# Substitutions in a minibinder against a Bradyrhizobium UTRA domain

The starting design is a 72-residue minibinder whose placement on its target, a UTRA domain-containing protein from Bradyrhizobium, is uncertain. All structures and effects of sequence changes here are inferred by computation, not measured.

Target: PPADRDRLGVKKANKVVAITCRHSADKVPFAVEDRLIDLSSVPDAATADFSREPPGSWLLHHVPWTEAEHTISAIVADDRAAEALAIAVGAPCLVIDRYTWRSARTITAVRLLYPGDSHRLVARFKGG

Starting design: GKKRNVPAEVTVYSPYPHESLVEMAEAFAAYVYRMLYGPDVKINIEIKEVKIDKDPPHLTVKFRIREIDEND

The two are predicted to dock like this:
């Protein structure tokens, strides 16, 4: 089914754009994204239309990075997360935090929340 | 030791697979790689392919993961 995005807020201040997006399919939310974009590194983000293209996709197409740090964790949903994801307070969530840089300059920081009881990950590696 | 160059594949099962899940897949690939080969290794992760399928709904991302030198 097609997925929709609700842009819950965008703030531009002090060389940073702060974006909150809720991702939905068939009116069911499946992810919440809280993202910061460093305008000194990515000045074009100040005029980007994130209602037409998701911020993560936009950054992938417009800004190469050289280093990324990923953190995977689990939390229980607080009131904000529960409302945004249409899940119960206390329900499990998978959390992805990612920071990216280009040549030691910060590009973006993002936190993504997913309902933990409906998302599962499998990794397959081949040696060599 | 020798620097590795490893293919990896992550499947994300989700009722609503979407391109936003690519970042989750990448983070997981990095996480698992470091569990296998060391927590302090520097790596570059290149996305090679993204597919969305159903029955059950899922997104599959194929990666190439390369170890890099600190002074690359």
């Amino acid at each position: 089914p097609p997925a929709d995005r609700d842009r819950l807020g965008v703030k531009k201040a002090n060389k940073v754009v702060a974006i909150t997006c809720r991702h939905s399919a068939d009116k069911v939310p499946f992810a919440v994204e809280d993202r910061l974009i460093d305008l000194s590194s990515v000045p074009d983000a100040a005029t980007a239309d994130f209602s037409r293209e998701p911020p993560g996709s936009w950054l992938l197409h417009h800004v190469p990075w050289t280093e990324a740090e990923h953190t995977i964790s689990a939390i229980v949903a607080d009131d904000r997360a529960a409302e945004a994801l249409a899940i119960a307070v206390g329900a499990p969530c998978l959390v992805i935090d990612r920071y990216t840089w280009r040549s030691a300059r910060t590009i973006t920081a993002v936190r993504l929340l997913y309902p933990g009881d409906s998302h599962r990950l499998v990794a397959r590696f081949k040696g060599g | 030791g020798k620097k590795r160059n490893v293919p990896a594949e992550v499947t994300v099962y989700s009722p609503y697979p979407h391109e936003s899940l690519v970042e989750m897949a990448e983070a997981f690939a990095a996480y698992v790689y470091r569990m296998l080969y060391g927590p302090d290794v520097k790596i570059n992760i290149e996305i090679k392919e993204v597919k969305i399928d159903k029955d059950p709904p899922h997104l599959t991302v194929k990666f190439r993961i390369r170890e890099i030198d600190e002074n690359d």

Each candidate carries substitutions in the binder and is compared with the reference, the best design so far.

## Tyrosine 16 to phenylalanine

Problem: Is tyrosine 16 to phenylalanine an upgrade or a downgrade?

Solution: Neither; it is a predicted sideways move. This loop residue loses its hydroxyl, but neither design has a reliable placement, so there are no contacts to compare. The starting design remains the reference.

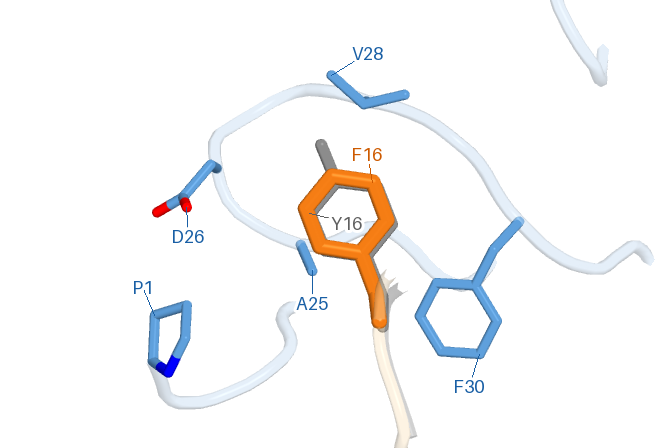
Tyrosine 16 (gray) to phenylalanine (orange), with target residues including Ala25, Val28 and Phe30 in blue. These views use one predicted model apiece and draw its polar contacts as dashes; the text goes by what most predictions agree on, which may be fewer bonds.

## Serine 14 to histidine, glutamate 23 to histidine, alanine 27 to leucine

Problem: Do these three substitutions leave the target bound more firmly?

Solution: No, less firmly, by prediction. One loop residue and two in the first helix grow larger. Placement is still uncertain, so contacts cannot explain the decline. All three are dropped.

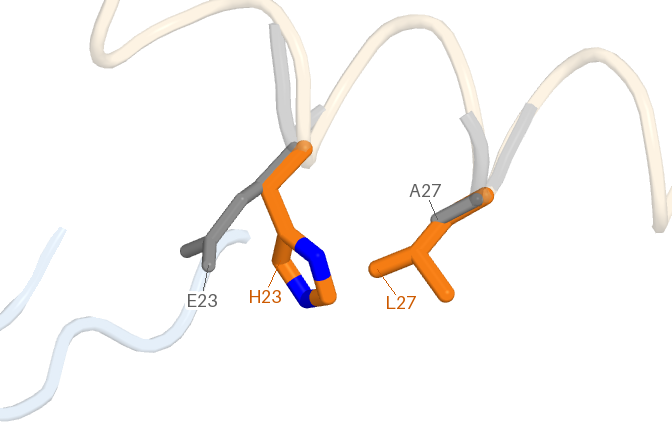
Glutamate 23 to histidine and alanine 27 to leucine, with the old binder overlaid on the new pose and no target residue near enough to draw.

## Proline 7 to glutamate, glutamate 19 to arginine, methionine 24 to leucine

Problem: Would you keep this candidate or drop it?

Solution: Keep it; predicted binding improves, and it becomes the reference. The binder now has a defined position. In its first strand, Glu7 makes a backbone hydrogen bond with target Lys126. In its first helix, Arg19 grazes target His61, while Leu24 nestles against target Ile96, Tyr114 and Leu121.

Replacing proline frees a backbone NH for strand pairing, and leucine suits a hydrophobic patch. Either could help, but the substitutions arrive together and none can claim the credit.

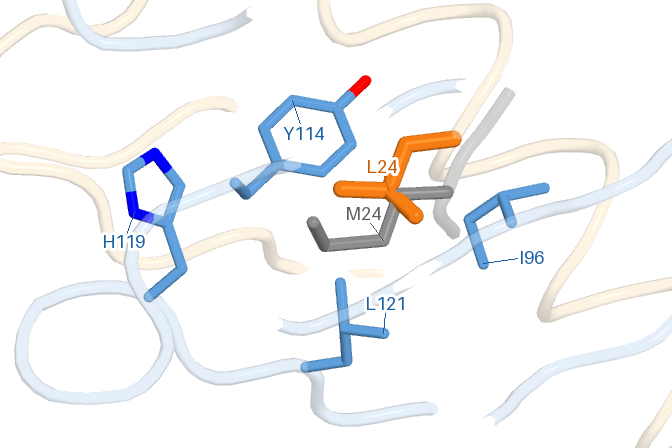
Methionine 24 to leucine, with target Ile96, Tyr114, His119 and Leu121.

## Glutamate 23 to glycine

Problem: True or false: glutamate 23 to glycine changes binding very little.

Solution: False; predicted binding deteriorates. From the helix, Glu23 forms salt bridges with target Arg35 and Arg98 and touches Leu112, although the target's like-charged Glu33 is close. With glycine, the placement becomes uncertain again. Losing the salt bridges and loosening the helix may both contribute, and Glu23 stays.

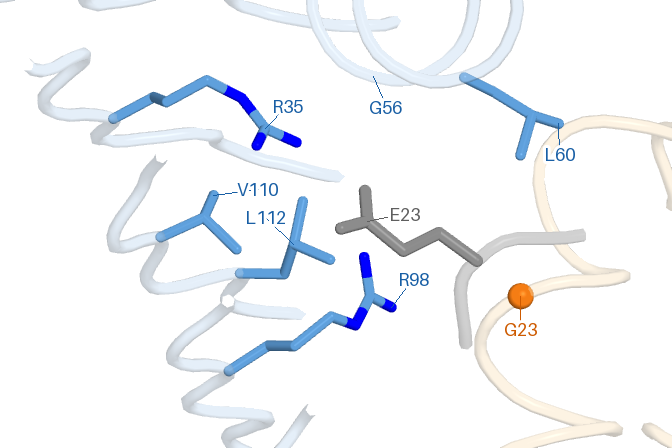
Glutamate 23 to glycine, with target residues including Arg35, Arg98 and Leu112.

## Tyrosine 16 to phenylalanine in the current reference

Problem: Would tyrosine 16 to phenylalanine be preferred over the present reference?

Solution: No; neither is expected to bind appreciably better. Both rings lie against target Ala25, Val28 and Phe30, which suggests that the hydroxyl adds little on this nonpolar surface. Tyr16 stays.

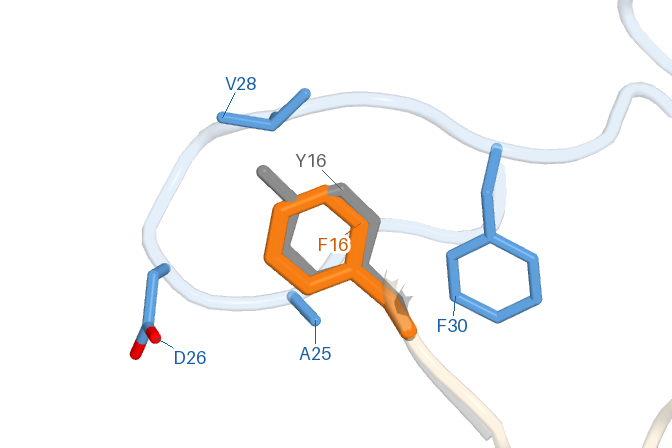
Tyrosine 16 to phenylalanine, with target Ala25, Asp26, Val28 and Phe30.

## Tyrosine 31 to valine

Problem: For binding to the target, is tyrosine 31 to valine an upgrade or a downgrade?

Solution: A predicted upgrade, and the new reference. Tyr31 in the helix contacts target Ile72, whereas the smaller valine meets both Ile72 and His70. Elsewhere, binder Arg19 and Arg34 gain hydrogen bonds to the backbones of target Arg52 and Ala68, respectively, and binder Lys42 gains a salt bridge with target Glu67. Removing the bulky ring may let the helix seat better.

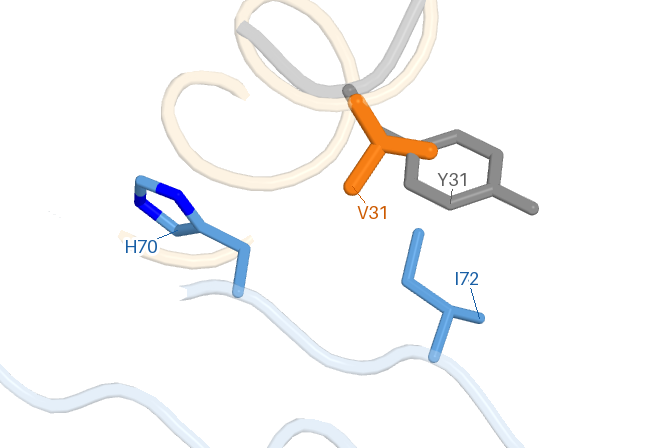
Tyrosine 31 to valine, with target His70 and Ile72.

## Arginine 34 to isoleucine

Problem: I'm curious: does arginine 34 to isoleucine hold the target more firmly?

Solution: No, the prediction is far less firmly. Arg34 reaches from the helix to hydrogen-bond with the backbone of target Ala68. Isoleucine's short, nonpolar side chain cannot do that, and the binder loses its defined position. That polar link probably helps anchor this part of the helix, and Arg34 stays.

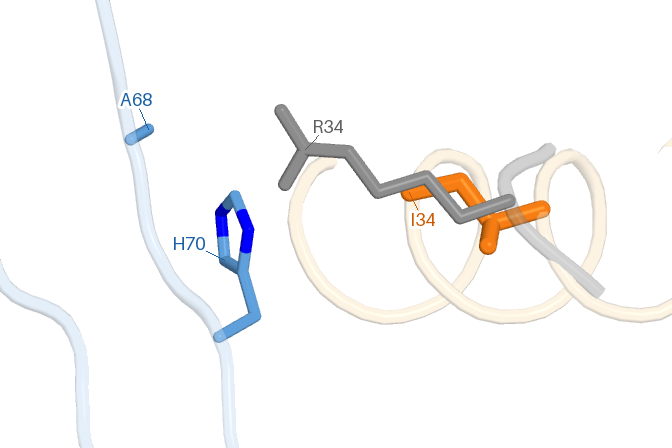
Arginine 34 to isoleucine, with target Ala68 and His70.

## Leucine 21 to histidine

Problem: Would you keep or drop leucine 21 to histidine?

Solution: Keep it; predicted binding improves greatly, making this the reference. Leu21, early in the helix, rests against target Phe30 and Tyr114. Histidine retains both contacts and adds a hydrogen bond to target His119, so a polar ring seems well suited to this aromatic corner.

Binder Glu23 also no longer lies close to target Glu33, which may ease repulsion. The gain comes despite the loss of two recent links, binder Arg19 to target Arg52 and binder Lys42 to target Glu67.

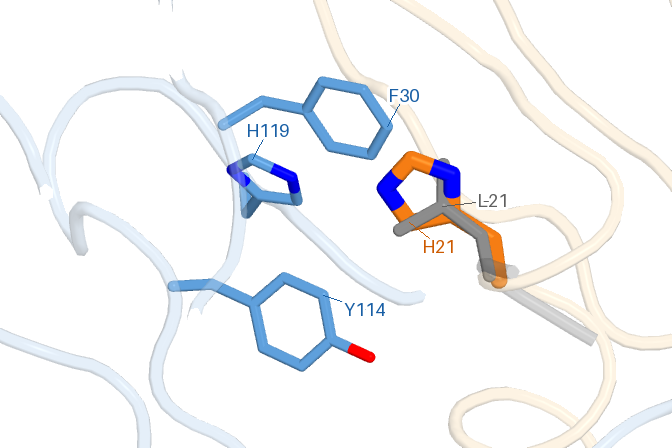
Leucine 21 to histidine, with target Phe30, Tyr114 and His119.

## Valine 6 to threonine, tyrosine 16 to arginine, alanine 29 to valine

Problem: True or false: together, these substitutions change binding very little.

Solution: False; modelled binding weakens, and the candidate is dropped. In the first strand, Thr6 gives up valine's contact with target Gly127 and only skims Phe125 and Lys126. Arg16 gains a salt bridge with target Asp26 but leaves Phe30. In the helix, Val29 meets target Phe125 more fully than alanine does.

Elsewhere, binder Glu26 loses its contact with target Leu60 and its hydrogen bond to Trp65. The losses apparently outweigh the gains, though no single substitution can be blamed.

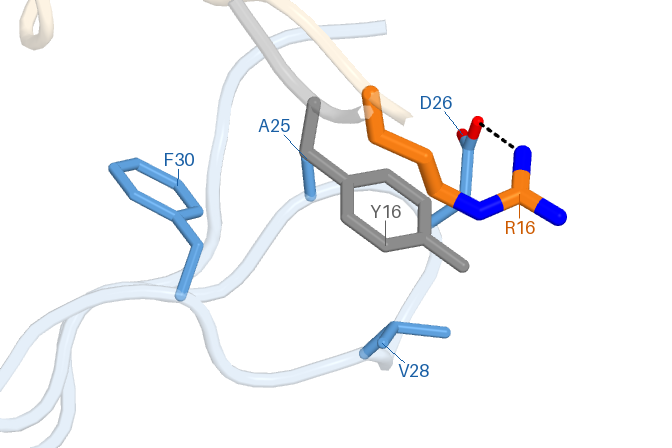
Tyrosine 16 to arginine, with target Ala25, Asp26, Val28 and Phe30.

## Alanine 27 to glycine

Problem: Would alanine 27 to glycine be preferred for engaging the target?

Solution: No, the reference is predicted to bind much better and stays. Alanine's methyl group sits against target His70, while glycine only brushes His70 and Arg98. Binder Glu26 and Ile47 also lose target Leu60, and binder Ile43 loses target Trp65. The methyl probably both fills a small space and steadies the helix.

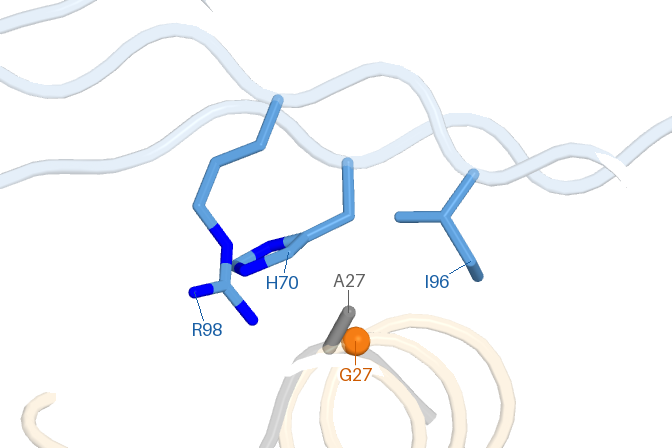
Alanine 27 to glycine, with target His70, Ile96 and Arg98.

## Glutamate 9 to methionine

Problem: Is glutamate 9 to methionine an upgrade or a downgrade?

Solution: Neither; predicted binding is about level, so Glu9 stays. This strand position pairs with target Arg124 through a backbone hydrogen bond, which methionine makes too. That likely explains why losing the charge matters so little.

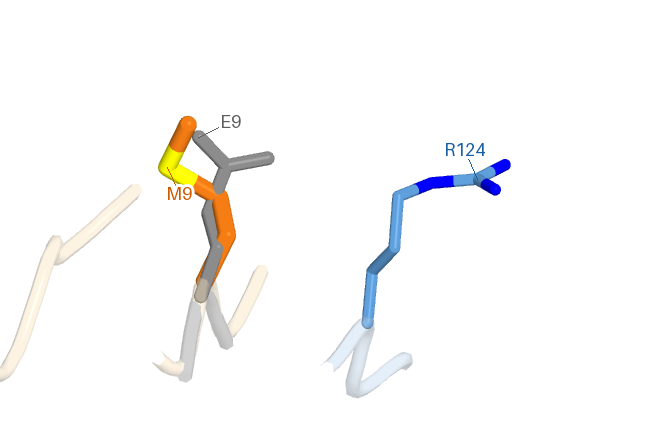
Glutamate 9 to methionine, with target Arg124.

## Valine 22 to phenylalanine

Problem: Does valine 22 to phenylalanine leave the target bound more firmly than the reference does?

Solution: No, less firmly in the prediction, so Val22 stays. The ring turns a glancing contact with target Leu60 into a full one. However, binder Tyr16 loses target Ala25 and Phe30, binder Ser20 shifts from target Pro54 to Phe30, and binder Glu23 nears target Glu33. The added bulk seems to nudge the helix and preceding loop out of place.

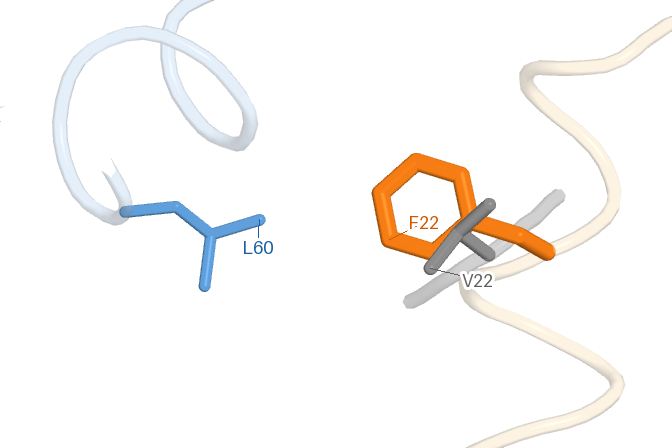
Valine 22 to phenylalanine, with target Leu60.

## Serine 20 to glutamate

Problem: Would you keep serine 20 to glutamate or drop it?

Solution: Drop it; predicted binding suffers. Near the start of the helix, Ser20 touches target Pro54, and glutamate reaches Phe30 as well. Meanwhile, binder Glu23 fits less closely against target Gly56 and Arg98 and approaches Glu33. A longer, charged side chain may be awkward between these nonpolar neighbors.

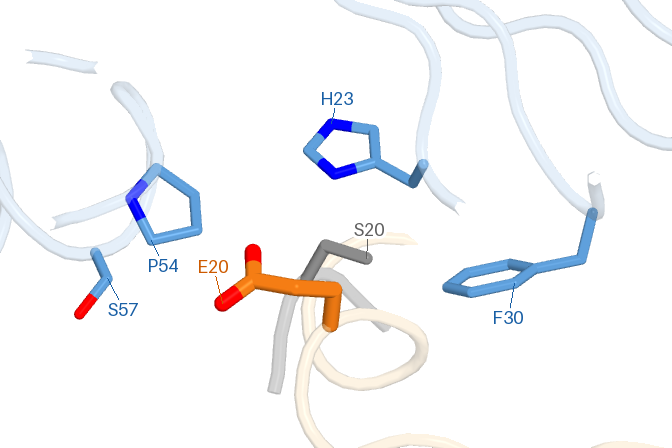
Serine 20 to glutamate, with target His23, Phe30, Pro54 and Ser57.

## Tyrosine 16 to isoleucine

Problem: True or false: tyrosine 16 to isoleucine makes little difference to binding.

Solution: False; computed binding declines, and Tyr16 stays. Isoleucine touches the same target residues, Ala25, Val28 and Phe30, so the contacts do not explain the result. Since phenylalanine is tolerated, a flat ring may cover this patch better than a branched chain.

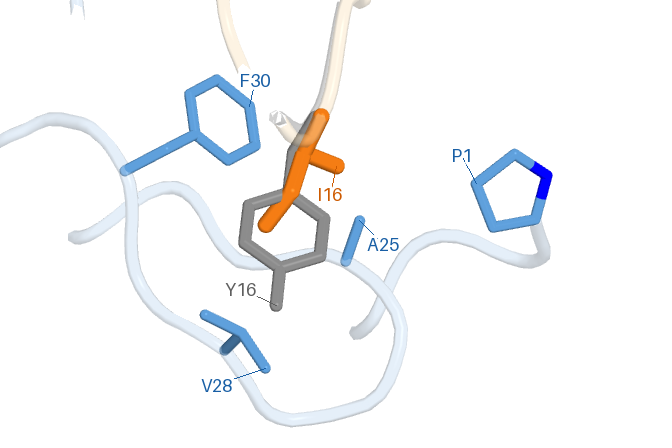
Tyrosine 16 to isoleucine, with target Pro1, Ala25, Val28 and Phe30.

## Glutamate 9 to tryptophan, arginine 19 to tryptophan, serine 20 to valine

Problem: Would this candidate be preferred over the reference?

Solution: No, the reference is expected to bind far better and stays. Trp9 keeps the backbone bond with target Arg124 and adds contact with Lys126. Trp19 trades arginine's salt bridge with target Glu53 for contact with Ser57 and Leu60. Val20 leaves target Pro54 for His23, Phe30 and Tyr114, hydrogen-bonding to the last through its backbone.

Binder Glu23 again slips toward target Glu33, and binder Tyr13 loses target Val122. The added hydrophobic contact appears not to repay these disruptions, but the individual effects cannot be separated.

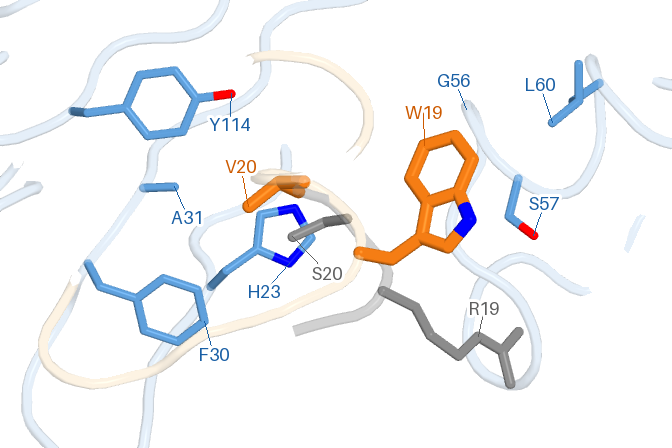
Serine 20 to valine and arginine 19 to tryptophan, with target residues including His23, Phe30, Ser57, Leu60 and Tyr114.

## Glutamate 23 to proline

Problem: Is glutamate 23 to proline an upgrade or a downgrade for binding?

Solution: A large predicted downgrade, so Glu23 stays. Its salt bridges with target Arg35 and Arg98 and its contact with Gly56 give way to a faint touch on Arg98 and Leu112. Proline can also distort a helix. As with glycine, both the missing charge and the altered backbone are plausible causes.

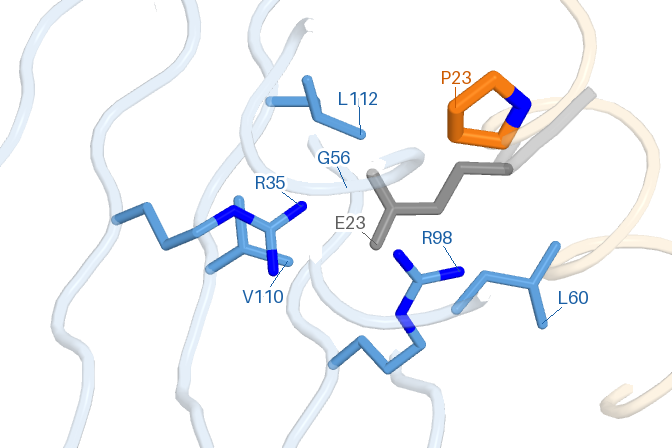
Glutamate 23 to proline, with target residues including Arg35, Gly56, Arg98 and Leu112.

## Isoleucine 47 to leucine

Problem: I'd appreciate your insight: does isoleucine 47 to leucine hold the target more firmly?

Solution: No, far less firmly, as modelled, and Ile47 stays. From the second strand it leans on target Leu60, whereas leucine makes no lasting target contact. Binder Glu26 also loses target Leu60, and binder Glu23 drifts toward target Glu33. The two side chains are isomers, so shape probably matters, as may isoleucine's greater preference for strands.

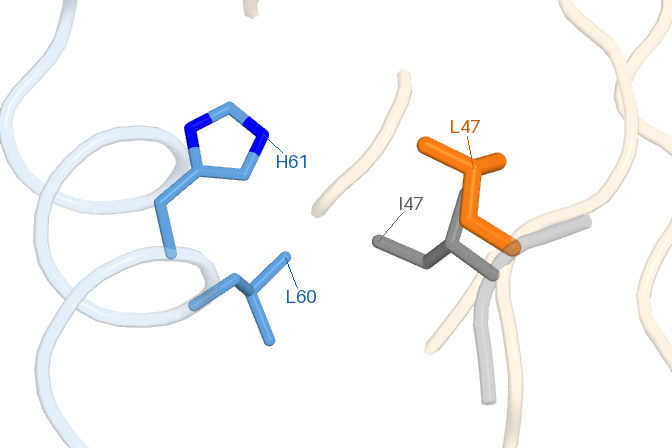
Isoleucine 47 to leucine, with target Leu60 and His61.

## Glutamate 26 to methionine

Problem: Would you keep or drop glutamate 26 to methionine?

Solution: Drop it; predicted binding suffers badly. In mid-helix, Glu26 lies against target Leu60 and Trp65, hydrogen-bonds to Trp65 and forms a salt bridge with Arg98. Methionine maintains none of these, and binder Arg34 loses its bond to target Ala68. Similar length seems to be no substitute for the carboxylate.

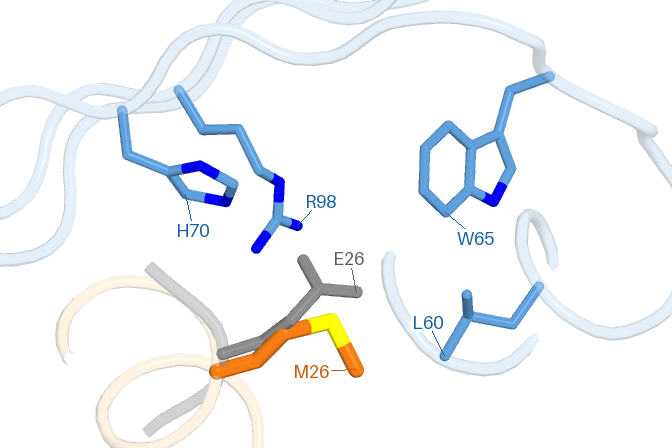
Glutamate 26 to methionine, with target Leu60, Trp65, His70 and Arg98.

## Arginine 19 to asparagine, glutamate 26 to arginine, phenylalanine 28 to glutamate

Problem: True or false: these helix substitutions change binding very little.

Solution: False; predicted binding deteriorates sharply, and they are dropped. The binder no longer has a dependable placement. Asn19 lacks the charge that pairs with target Glu53, and Arg26 puts a positive charge where glutamate pairs with target Arg98. Glu28 replaces a ring nestled among target Ile72, Leu121, Val122 and Ala123. Each could hurt, but their shares are unknown.

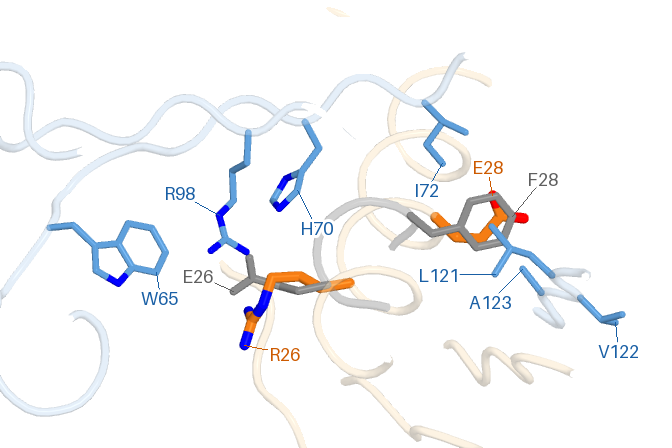
Phenylalanine 28 to glutamate and glutamate 26 to arginine, with target residues including Trp65, Ile72, Arg98 and Leu121.

## What this target wants from a binder

The best design carries proline 7 to glutamate, glutamate 19 to arginine, leucine 21 to histidine, methionine 24 to leucine and tyrosine 31 to valine. It has a confidently modelled interface and is predicted to bind far better than the starting design.

Final design: GKKRNVEAEVTVYSPYPHRSHVELAEAFAAVVYRMLYGPDVKINIEIKEVKIDKDPPHLTVKFRIREIDEND

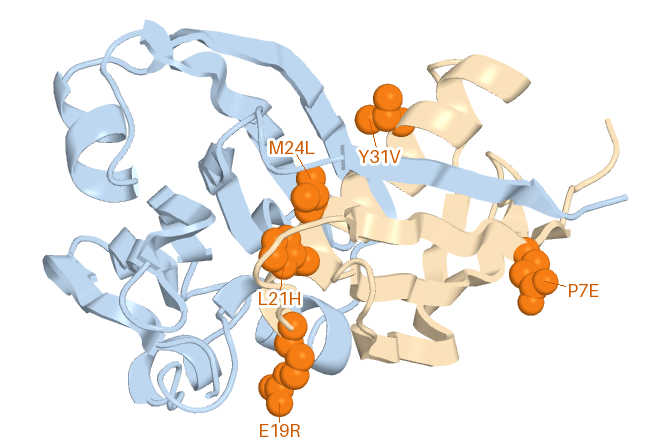
The final complex, with the target pale blue, the binder pale orange and side chains that differ from the start as orange spheres.

The predictions favor a binder strand whose positions 7, 9, 11 and 13 pair through the backbone with target Lys126, Arg124, Val122 and Arg120. Beside it, the helix supplies hydrophobic Leu24 and Phe28 around target Leu121, and compact Ala27 and Val31 against target His70. An aromatic ring at binder position 16 and isoleucine at 47 are favored on the flanks.

The favored polar groups have specific partners: binder Glu23 with target Arg35 and Arg98, binder Glu26 with target Trp65 and Arg98, binder His21 with target His119, and binder Arg34 with the backbone of target Ala68. The predictions disfavor removing those groups, placing glycine or proline at the helix positions tested, and enlarging positions 20 or 22, where new contacts come at the cost of existing ones.